Scientist: A methionine on one of the target's helices lies amid the binder's hydrophobic side chains, and I'd like to understand the site around it. The target is an N-acetyltransferase from Pseudonocardia, and the design is a 65-residue minibinder.

The target's sequence is: MVRRATVTDARAIARVQVESWRSAYEGLMPAELLAALSVDERERMWRGVLGSSGAAVLVAEESGALVGFVAVRPRPGDPDVGELLALYIAPSQWRRTIGTLLHNAAVEHLARQGCARAELWVLDGNERAAAFYRARGWIPDGRRQREERPDGFVLPEHGMSLDLRRTGGTARRV

The starting binder is: MSRSSFFDDLSEEQFRYFFDLLEEALRRRFGPGNPAVAALLARARADREVLRRNLFLYFMAPLAQ

This is the structural model for those sequences.
Amino acid sequence: MVRRATVTDARAIARVQVESWRSAYEGLMPAELLAALSVDERERMWRGVLGSSGAAVLVAEESGALVGFVAVRPRPGDPDVGELLALYIAPSQWRRTIGTLLHNAAVEHLARQGCARAELWVLDGNERAAAFYRARGWIPDGRRQREERPDGFVLPEHGMSLDLRRTGGTARRV
Amino acid sequence: MSRSSFFDDLSEEQFRYFFDLLEEALRRRFGPGNPAVAALLARARADREVLRRNLFLYFMAPLAQ
């Protein structure tokens, strides 16, 4: 079941984020960076996000437990573009359809908000994420950025886009 | 330049909340006397784009998808 998150979901969201990160990036990121991830820090960050009206955060539940989430927002100043900001699934649910369910709910939300296109960033080398988005119609769009984290780790990323006017169901046709 | 809008359009109250959160996290991670952290925090206090980018990079990256 997918529903809108409230501030009381902040810790469960933070736990999924940290657990998903540790599982997905073992061997791909410095081990000390993964060990330094803090559920407490992320919970406080998510409380701030969920207390604002900026991003819509949707959560998936299975048997009363939060197992994934997605964050989306129409871009301020260019609301024809929607951003998929985060999508994470609990590692125990990797091989289920939860990721597709959340992805489709996010795309539907952005289309309902009037977005004509969706955009996201993928870490270079994250083939699992790239393959997931390609399978759902996302196309690399030529955008690139390179950011350095405060701990010195460098994050090369590439952009992907989805035309919401051409997708089935919820996309607007022009 | 980051294209994420995750922390755009912060109110003054939200700005203070997230700035304090970033400061606490960086000082805990790198120590209270780290001059690079002090310089970053000074820039983030003066420029909301610097705050927004570093909130995203610290809390959402490496999970920036």
């Amino acid at each position: 079941m997918v529903r809108r998150a409230t501030v009381t979901d902040a810790r469960a969201i933070a736990r999924v984020q940290v657990e998903s990160w540790r599982s997905a990036y073992e061997g791909l990121m410095p081990a000390e960076l993964l060990a330094a991830l803090s559920v407490d820090e992320r919970e406080r960050m998510w409380r701030g996000v969920l207390g604002s009206s900026g991003a819509a955060v949707l959560v998936a539940e299975e048997s009363g437990a939060l197992v994934g989430f997605v964050a989306v927002r129409p871009r301020p100043g260019d609301p024809d573009v929607g951003e998929l900001l985060a999508l994470y699934i609990a590692p125990s649910q990797w091989r289920r359809t939860i990721g597709t369910l959340l992805h489709n709910a996010a795309v539907e939300h952005l289309a309902r908000q009037g977005c004509a296109r969706a955009e996201l960033w993928v870490l270079d080398g994250n083939e699992r994420a790239a393959a997931f988005y390609r399978a759902r119609g996302w196309i690399p769009d030529g955008r690139r950025q390179r950011e350095e984290r405060p701990d010195g780790f460098v994050l090369p990323e590439h952009g992907m886009s989805l035309d919401l006017r051409r997708t089935g169901g919820t996309a607007r046709r022009v | 330049m980051s294209r994420s809008s995750f922390f755009d359009d912060l109110s003054e109250e939200q700005f203070r909340y997230f700035f304090d959160l970033l400061e606490e996290a960086l000082r805990r991670r790198f120590g209270p006397g780290n001059p690079a952290v002090a310089a970053l925090l000074a820039r983030a206090r003066a420029d909301r784009e610097v705050l927004r980018r570093n909130l995203f990079l610290y809390f959402m990256a490496p999970l920036a998808q």

Colleague: That is the target's Met45, touched by the binder's Phe7, Leu21, Phe59 and Met60. All structures and binding effects here are computed, and would need confirming by experiment. Each mutant carries a change to the binder and is compared with the baseline, the best design so far.

Scientist: Before I put F6Q on the order sheet, does it hurt binding?

Colleague: Yes, predicted binding suffers badly. Phe6, in the binder's first helix, nestles against the target's Trp46, Val49, Ala71 and Leu85. With glutamine, the binder cannot be placed reliably. A polar amide is probably a poor occupant for such a greasy pocket.

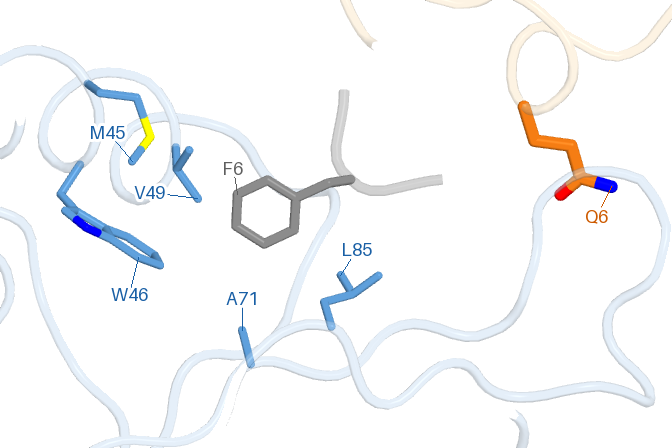
F6Q laid onto the earlier pose, with the old side chain gray, the new one orange, and target residues including Trp46, Val49 and Leu85 blue. These views use one predicted model apiece and draw its polar contacts as dashes; the discussion ignores those that don't recur across predictions.

Scientist: What does Y17W do to complex formation?

Colleague: It is predicted to be disfavoured. Tyr17, in the binder's second helix, rests on the target's Gly48 and hydrogen bonds to the backbone of its Arg44. Tryptophan keeps only the packing. Losing that bond may be the cost, even though binder Met60 gains a backbone bond to target Tyr88.

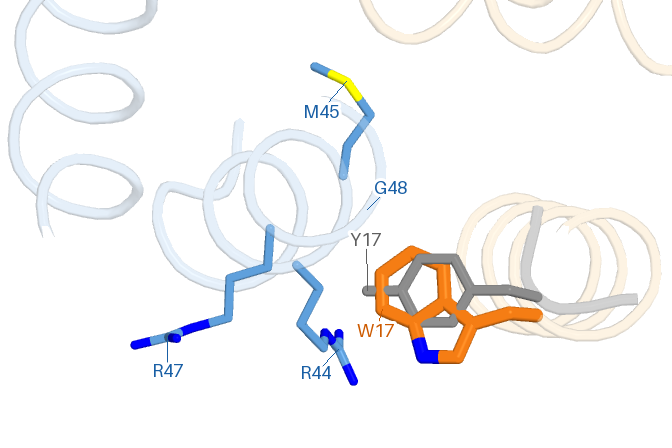
Y17W beside the target's Arg44, Met45, Arg47 and Gly48.

Scientist: Would the L21Y mutant be preferred over the baseline?

Colleague: No, the baseline is expected to bind far better. Leu21, also in the second helix, lies against the target's Arg44 and Met45. The mutant has no trustworthy pose, so I can only infer that tyrosine fits that space poorly.

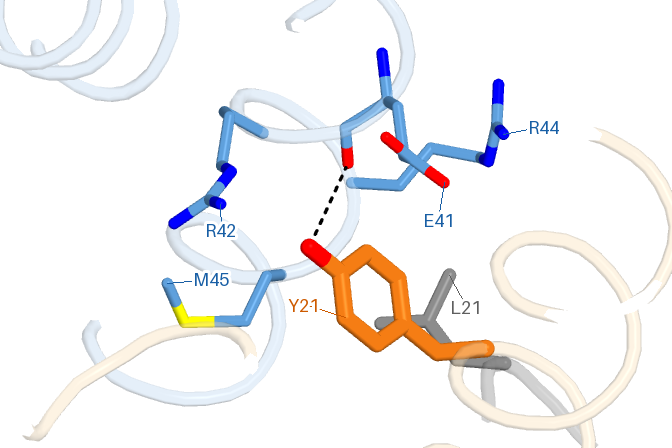
L21Y with the target's Glu41, Arg42, Arg44 and Met45.

Scientist: Is it fair to say that R28W outperforms the baseline?

Colleague: No, it is predicted to underperform. Arg28, in the binder's second helix, forms a salt bridge with target Glu41, although it also sits near the positive charge of target Arg44. Tryptophan merely grazes the target's Ala36 and Glu41, apparently too little to replace the charge pair.

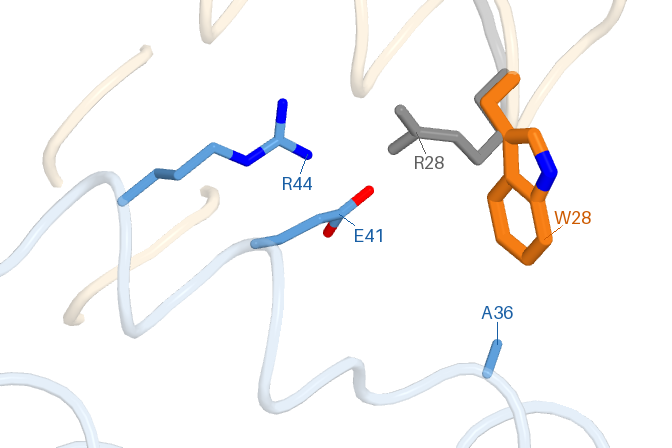
R28W near the target's Ala36, Glu41 and Arg44.

Scientist: How would binding shift if the binder took on L63G?

Colleague: It is predicted to strengthen greatly, and this mutant becomes the baseline. Leu63, in the binder's tail, leans on target Tyr88 and bonds to it through the backbone. Glycine keeps that hydrogen bond and adds one to the backbone of target Leu87. Its smallness and flexibility may let the tail settle closer. Elsewhere, binder Phe6 reaches target Ala55, and binder Arg29 meets the target's Ala36 and Asp151.

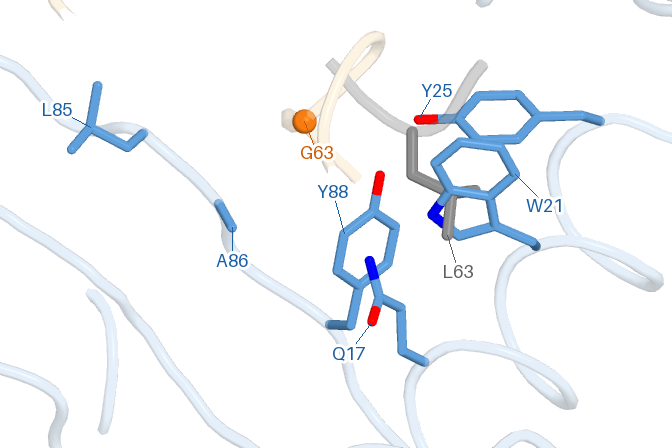
L63G among the target's Gln17, Trp21, Tyr25 and Tyr88.

Scientist: If I order L21Y on this new baseline, does it hurt binding?

Colleague: Yes, modelled binding again suffers greatly. This time tyrosine has a pose: it keeps target Met45, but trades leucine's contact with target Arg44 for Glu41. Binder Phe7 also loses target Val49, and binder Phe59 loses target Glu41, suggesting that the ring disturbs the surrounding packing.

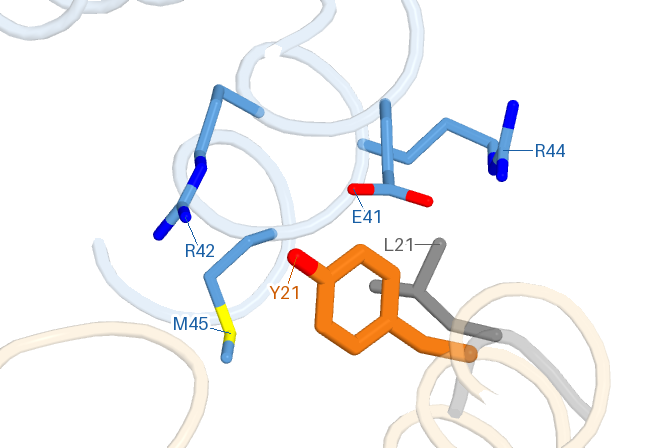
L21Y alongside the target's Glu41, Arg42, Arg44 and Met45.

Scientist: Predict the effect of L21G on complex formation.

Colleague: It is predicted to be strongly disfavoured. Glycine hardly reaches the target's Arg44 and Met45, and the salt bridge from binder Glu24 to that arginine disappears. Leucine probably both fills the space and holds the arginine where it can pair.

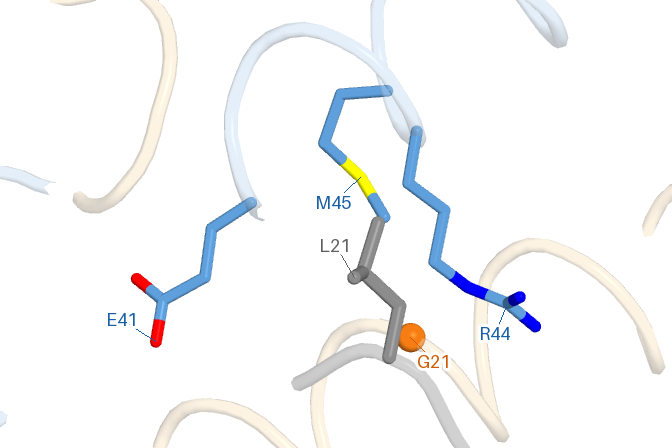
L21G facing the target's Glu41, Arg44 and Met45.

Scientist: Would A61F be the better choice for engaging the target?

Colleague: No, the baseline is predicted to bind better. Ala61, in the binder's tail, makes a backbone hydrogen bond to target Arg149. Phenylalanine retains it and adds packing against the target's Glu147, Leu155 and Glu157, while binder Arg29 stops packing against target Asp151. Covering acidic groups with a nonpolar ring may cost more than the added contact returns.

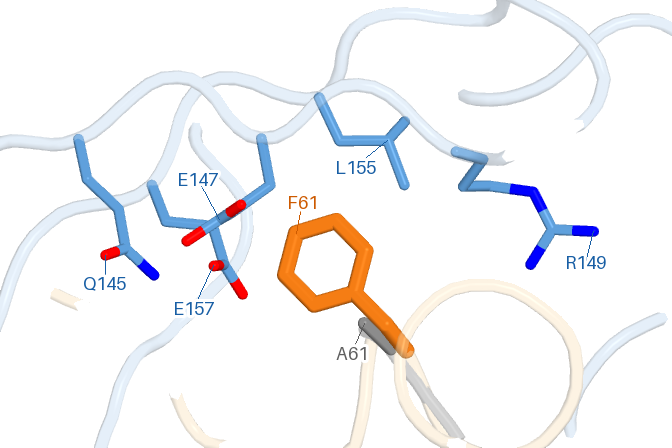
A61F with the target's Glu147, Arg149, Leu155 and Glu157.

Scientist: Can I say that L21F outperforms the baseline?

Colleague: No, its computed binding falls far short. Phenylalanine keeps leucine's contacts with the target's Arg44 and Met45 and adds Glu41, but binder Arg29 no longer rests on the target's Ala36 and Asp151. With both rings and glycine faring badly, the position seems to need leucine's size and shape.

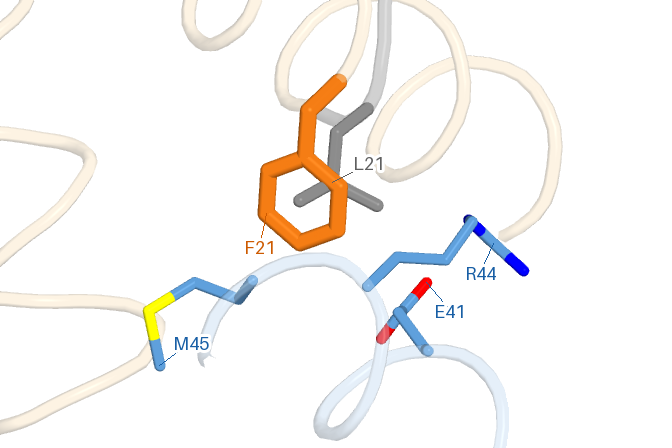
L21F against the target's Glu41, Arg44 and Met45.

Scientist: How would binding shift with Q65N?

Colleague: Little shift is expected, so the baseline stays. Gln65 ends the binder, making backbone hydrogen bonds to the target's Leu87 and Asn126 and touching its Trp94. Asparagine still bonds to both partners and touches target Tyr88 instead. The shorter amide seems to offer an equivalent arrangement.

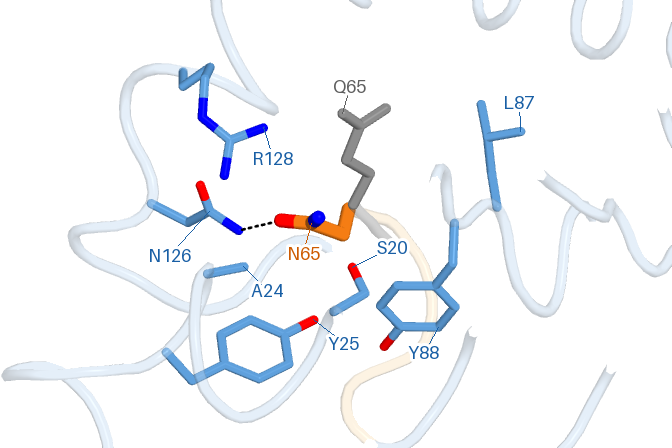
Q65N near the target's Leu87, Tyr88 and Asn126.

Scientist: Before Y58F goes on the order sheet, does it harm binding?

Colleague: Yes, severely, in the prediction. Tyr58, in the binder's fourth helix, sits against target Pro150 and bonds through its backbone to target Arg149. Phenylalanine loses both contacts, and its backbone bonds to target Arg42. Binder Asn54 loses the proline too. Only a hydroxyl is removed, and the contacts don't explain why that rearranges so much.

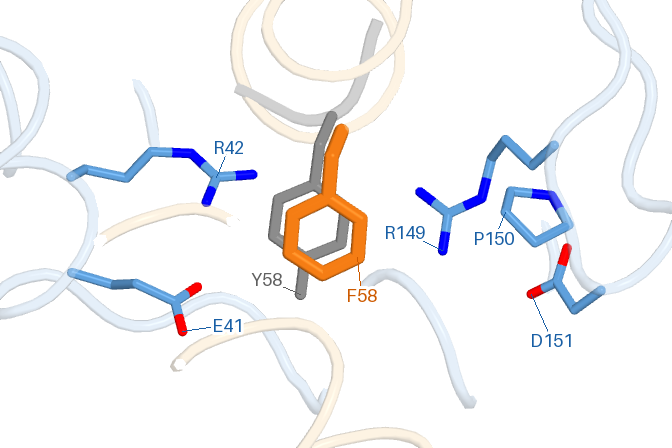
Y58F with the target's Arg42, Arg149, Pro150 and Asp151.

Scientist: What is the forecast for complex formation with M60L?

Colleague: It is predicted to be essentially unaffected, and the baseline keeps methionine. At this fourth-helix position, either side chain lies against the target's Met45 and Trp46. Leucine apparently covers that hydrophobic patch just as well.

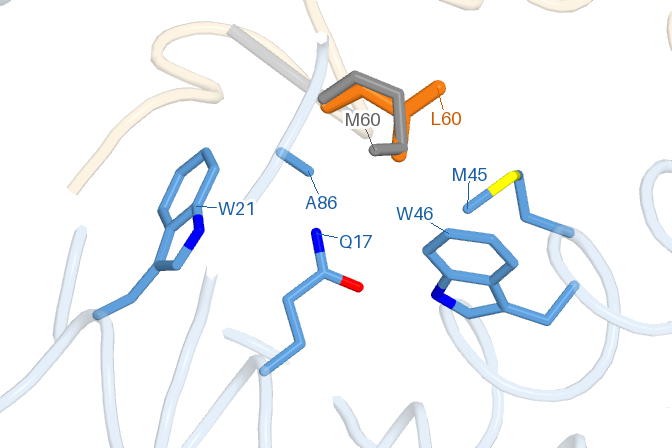
M60L beside the target's Trp21, Met45 and Trp46.

Scientist: Would the Y58Q mutant be preferred over the baseline?

Colleague: No, the baseline has better predicted binding. Like phenylalanine, glutamine gives up the target's Arg149 and Pro150 for a backbone bond to its Arg42. The penalty is smaller, perhaps because a polar tip suits this spot, though the contacts don't establish that.

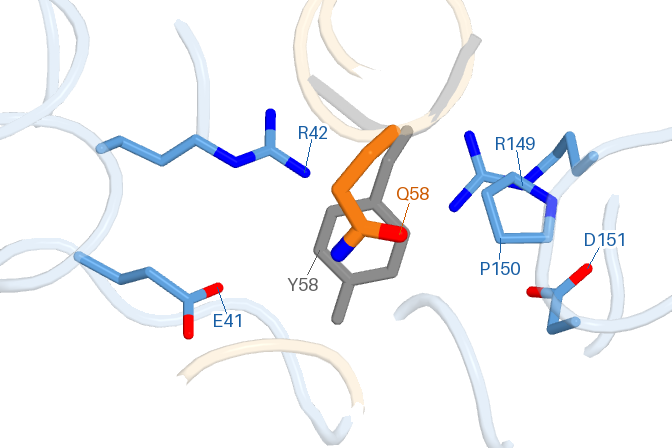
Y58Q among the target's Glu41, Arg42, Arg149 and Pro150.

Scientist: Is it true that M1F outperforms the baseline?

Colleague: Yes, it is predicted to bind better, so M1F joins L63G in the baseline. Met1, at the binder's tip, has no stable contact, whereas phenylalanine lies on Gln145 and Glu147 in a target strand. Binder Ser2 gains the target's Arg75 and a hydrogen bond to its Glu83, and binder Arg3 reaches target Leu85. The ring may anchor an otherwise loose end.

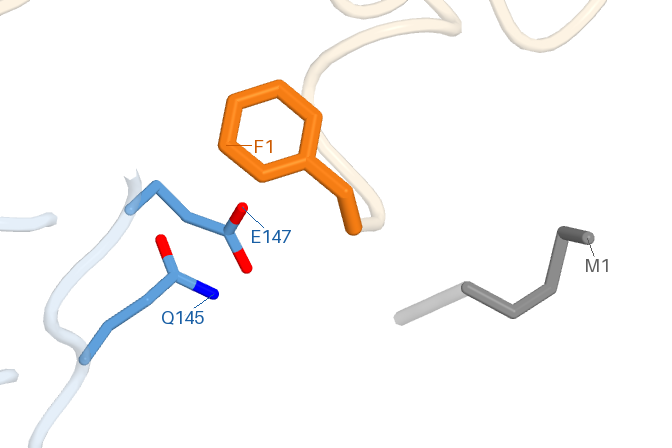
M1F by the target's Gln145 and Glu147, with the old binder laid onto the new pose.

Scientist: How would binding respond if the binder took on L57K?

Colleague: It is expected to weaken sharply. Leu57, in the binder's fourth helix, rests against the target's Glu147 and Arg149. Lysine keeps the arginine contacts, forms a salt bridge with the glutamate and bonds to the backbone of target Glu148. However, binder Ser2 and Arg3 lose the contacts they just gained. The new polar bonds may not repay that loss, or the cost of partly burying a charge.

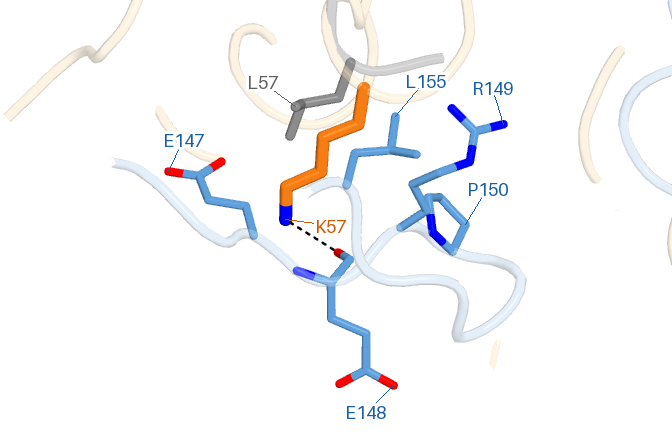
L57K next to the target's Glu147, Glu148 and Arg149.

Scientist: Suppose I order F59D. Does binding suffer?

Colleague: Yes, the predicted loss is large. Phe59, in the binder's fourth helix, presses against the target's Glu41, Arg42 and Met45, with backbone bonds to its Gln17 and Arg42. Aspartate leaves no dependable pose. It removes a broad nonpolar surface, and its charge might also repel that glutamate.

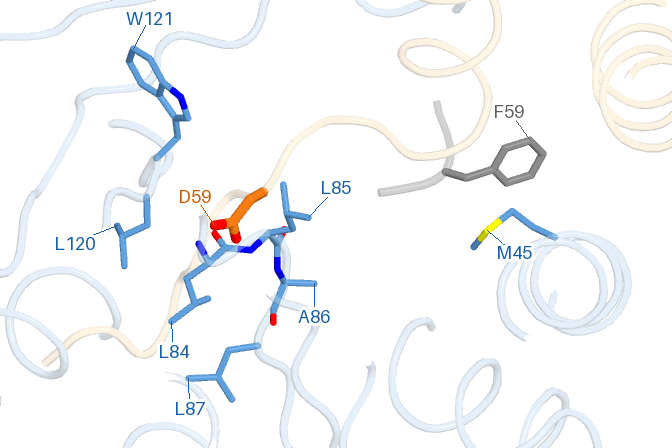
F59D laid onto the earlier pose, with target residues including Met45, Leu85, Leu87 and Trp121.

Scientist: Predict what M60I does to complex formation.

Colleague: It is predicted to make little difference, so the baseline stands. Isoleucine covers the target's Met45 and Trp46, as methionine and leucine do. Binder Phe6 slips off target Ala55 and binder Tyr58 off target Asp151, without evident cost. Hydrophobic character seems to matter more here than branching.

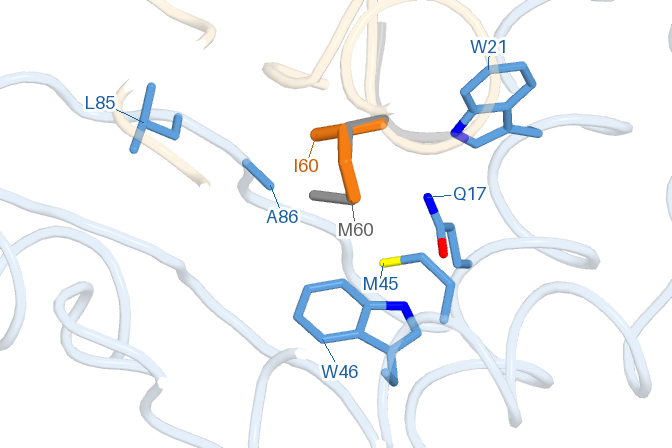
M60I near the target's Trp21, Met45, Trp46 and Leu85.

Scientist: Would you choose R29F over the baseline for engaging the target?

Colleague: No, the baseline is modelled to bind far better. Arg29, in the binder's second helix, forms salt bridges with the target's Glu32 and Asp151. Phenylalanine preserves packing against the target's Ala36 and Asp151 but cannot pair with either acid, which probably explains much of the drop. Binder Phe1 also loses its hold on the target strand.

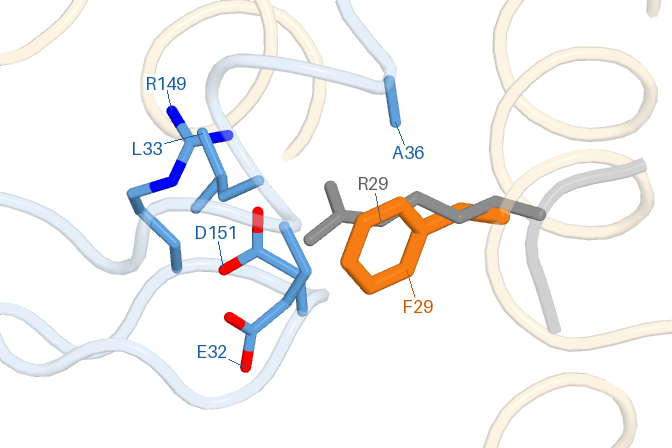
R29F with the target's Glu32, Ala36, Arg149 and Asp151.

Scientist: Would it be accurate to say that Y58P outperforms the baseline?

Colleague: No, it is predicted to underperform by a wide margin. The binder shifts on the target, and proline touches target Met29 in place of tyrosine's partners, Arg149, Pro150 and Asp151. Binder Phe1 comes off the strand as well. Proline lacks a backbone amide hydrogen and may distort the fourth helix.

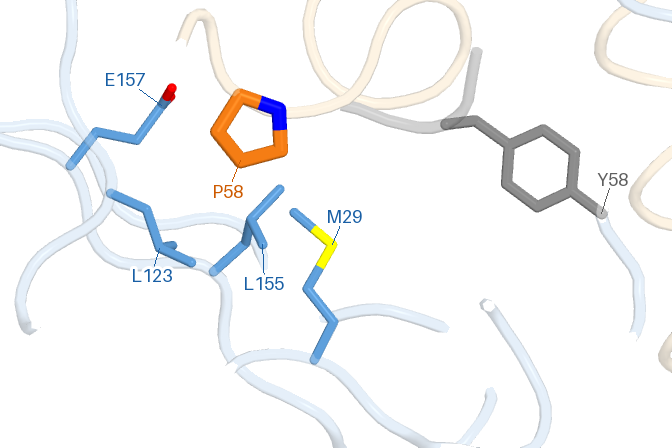
Y58P with the target's Met29, Leu123, Leu155 and Glu157, the old binder laid onto the new pose.

Scientist: Which design comes out best overall?

Colleague: The one carrying M1F and L63G, which has a confidently modelled interface and is predicted to bind far better than the start.

Its sequence is: FSRSSFFDDLSEEQFRYFFDLLEEALRRRFGPGNPAVAALLARARADREVLRRNLFLYFMAPGAQ

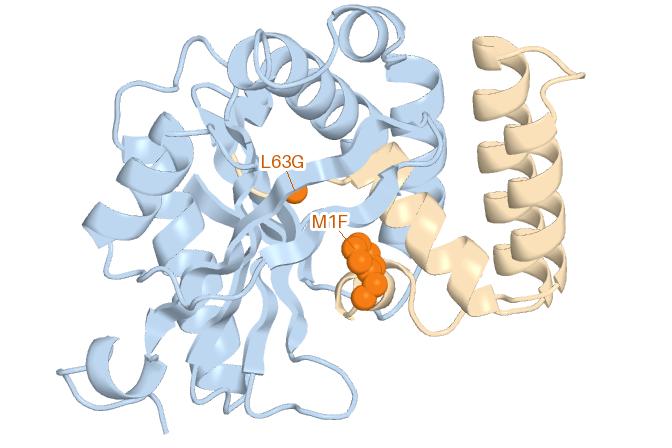
The whole final complex, with the target pale blue, the binder pale orange, and the changes M1F and L63G as orange spheres.

Scientist: So what does this target want from a binder?

Colleague: The predictions favour hydrophobic cover around the target's Met45, Trp46 and Val49. On the binder, that means phenylalanine at 6 and 59, leucine at 21, and methionine, leucine or isoleucine at 60. Around that core they favour polar partners: binder Tyr17 and Glu24 for target Arg44, binder Arg28 for target Glu41, and binder Arg29 for the target's Glu32 and Asp151. The target's stretch from Glu147 to Asp151 is best served, among the residues tried, by the binder's Leu57 and Tyr58. Both predicted gains lie near the binder's ends, with a ring at 1 reaching a target strand and a glycine at 63 that seems to let the tail lie closer.

The predictions argue against polar replacements for the core phenylalanines, aromatic rings or glycine at 21, and trading salt bridges for rings. They also disfavour tryptophan at 17, lysine at 57, phenylalanine at 61 and every replacement tried at 58. Added contacts alone are a poor guide, because a side chain can gain partners while the binder loses others elsewhere.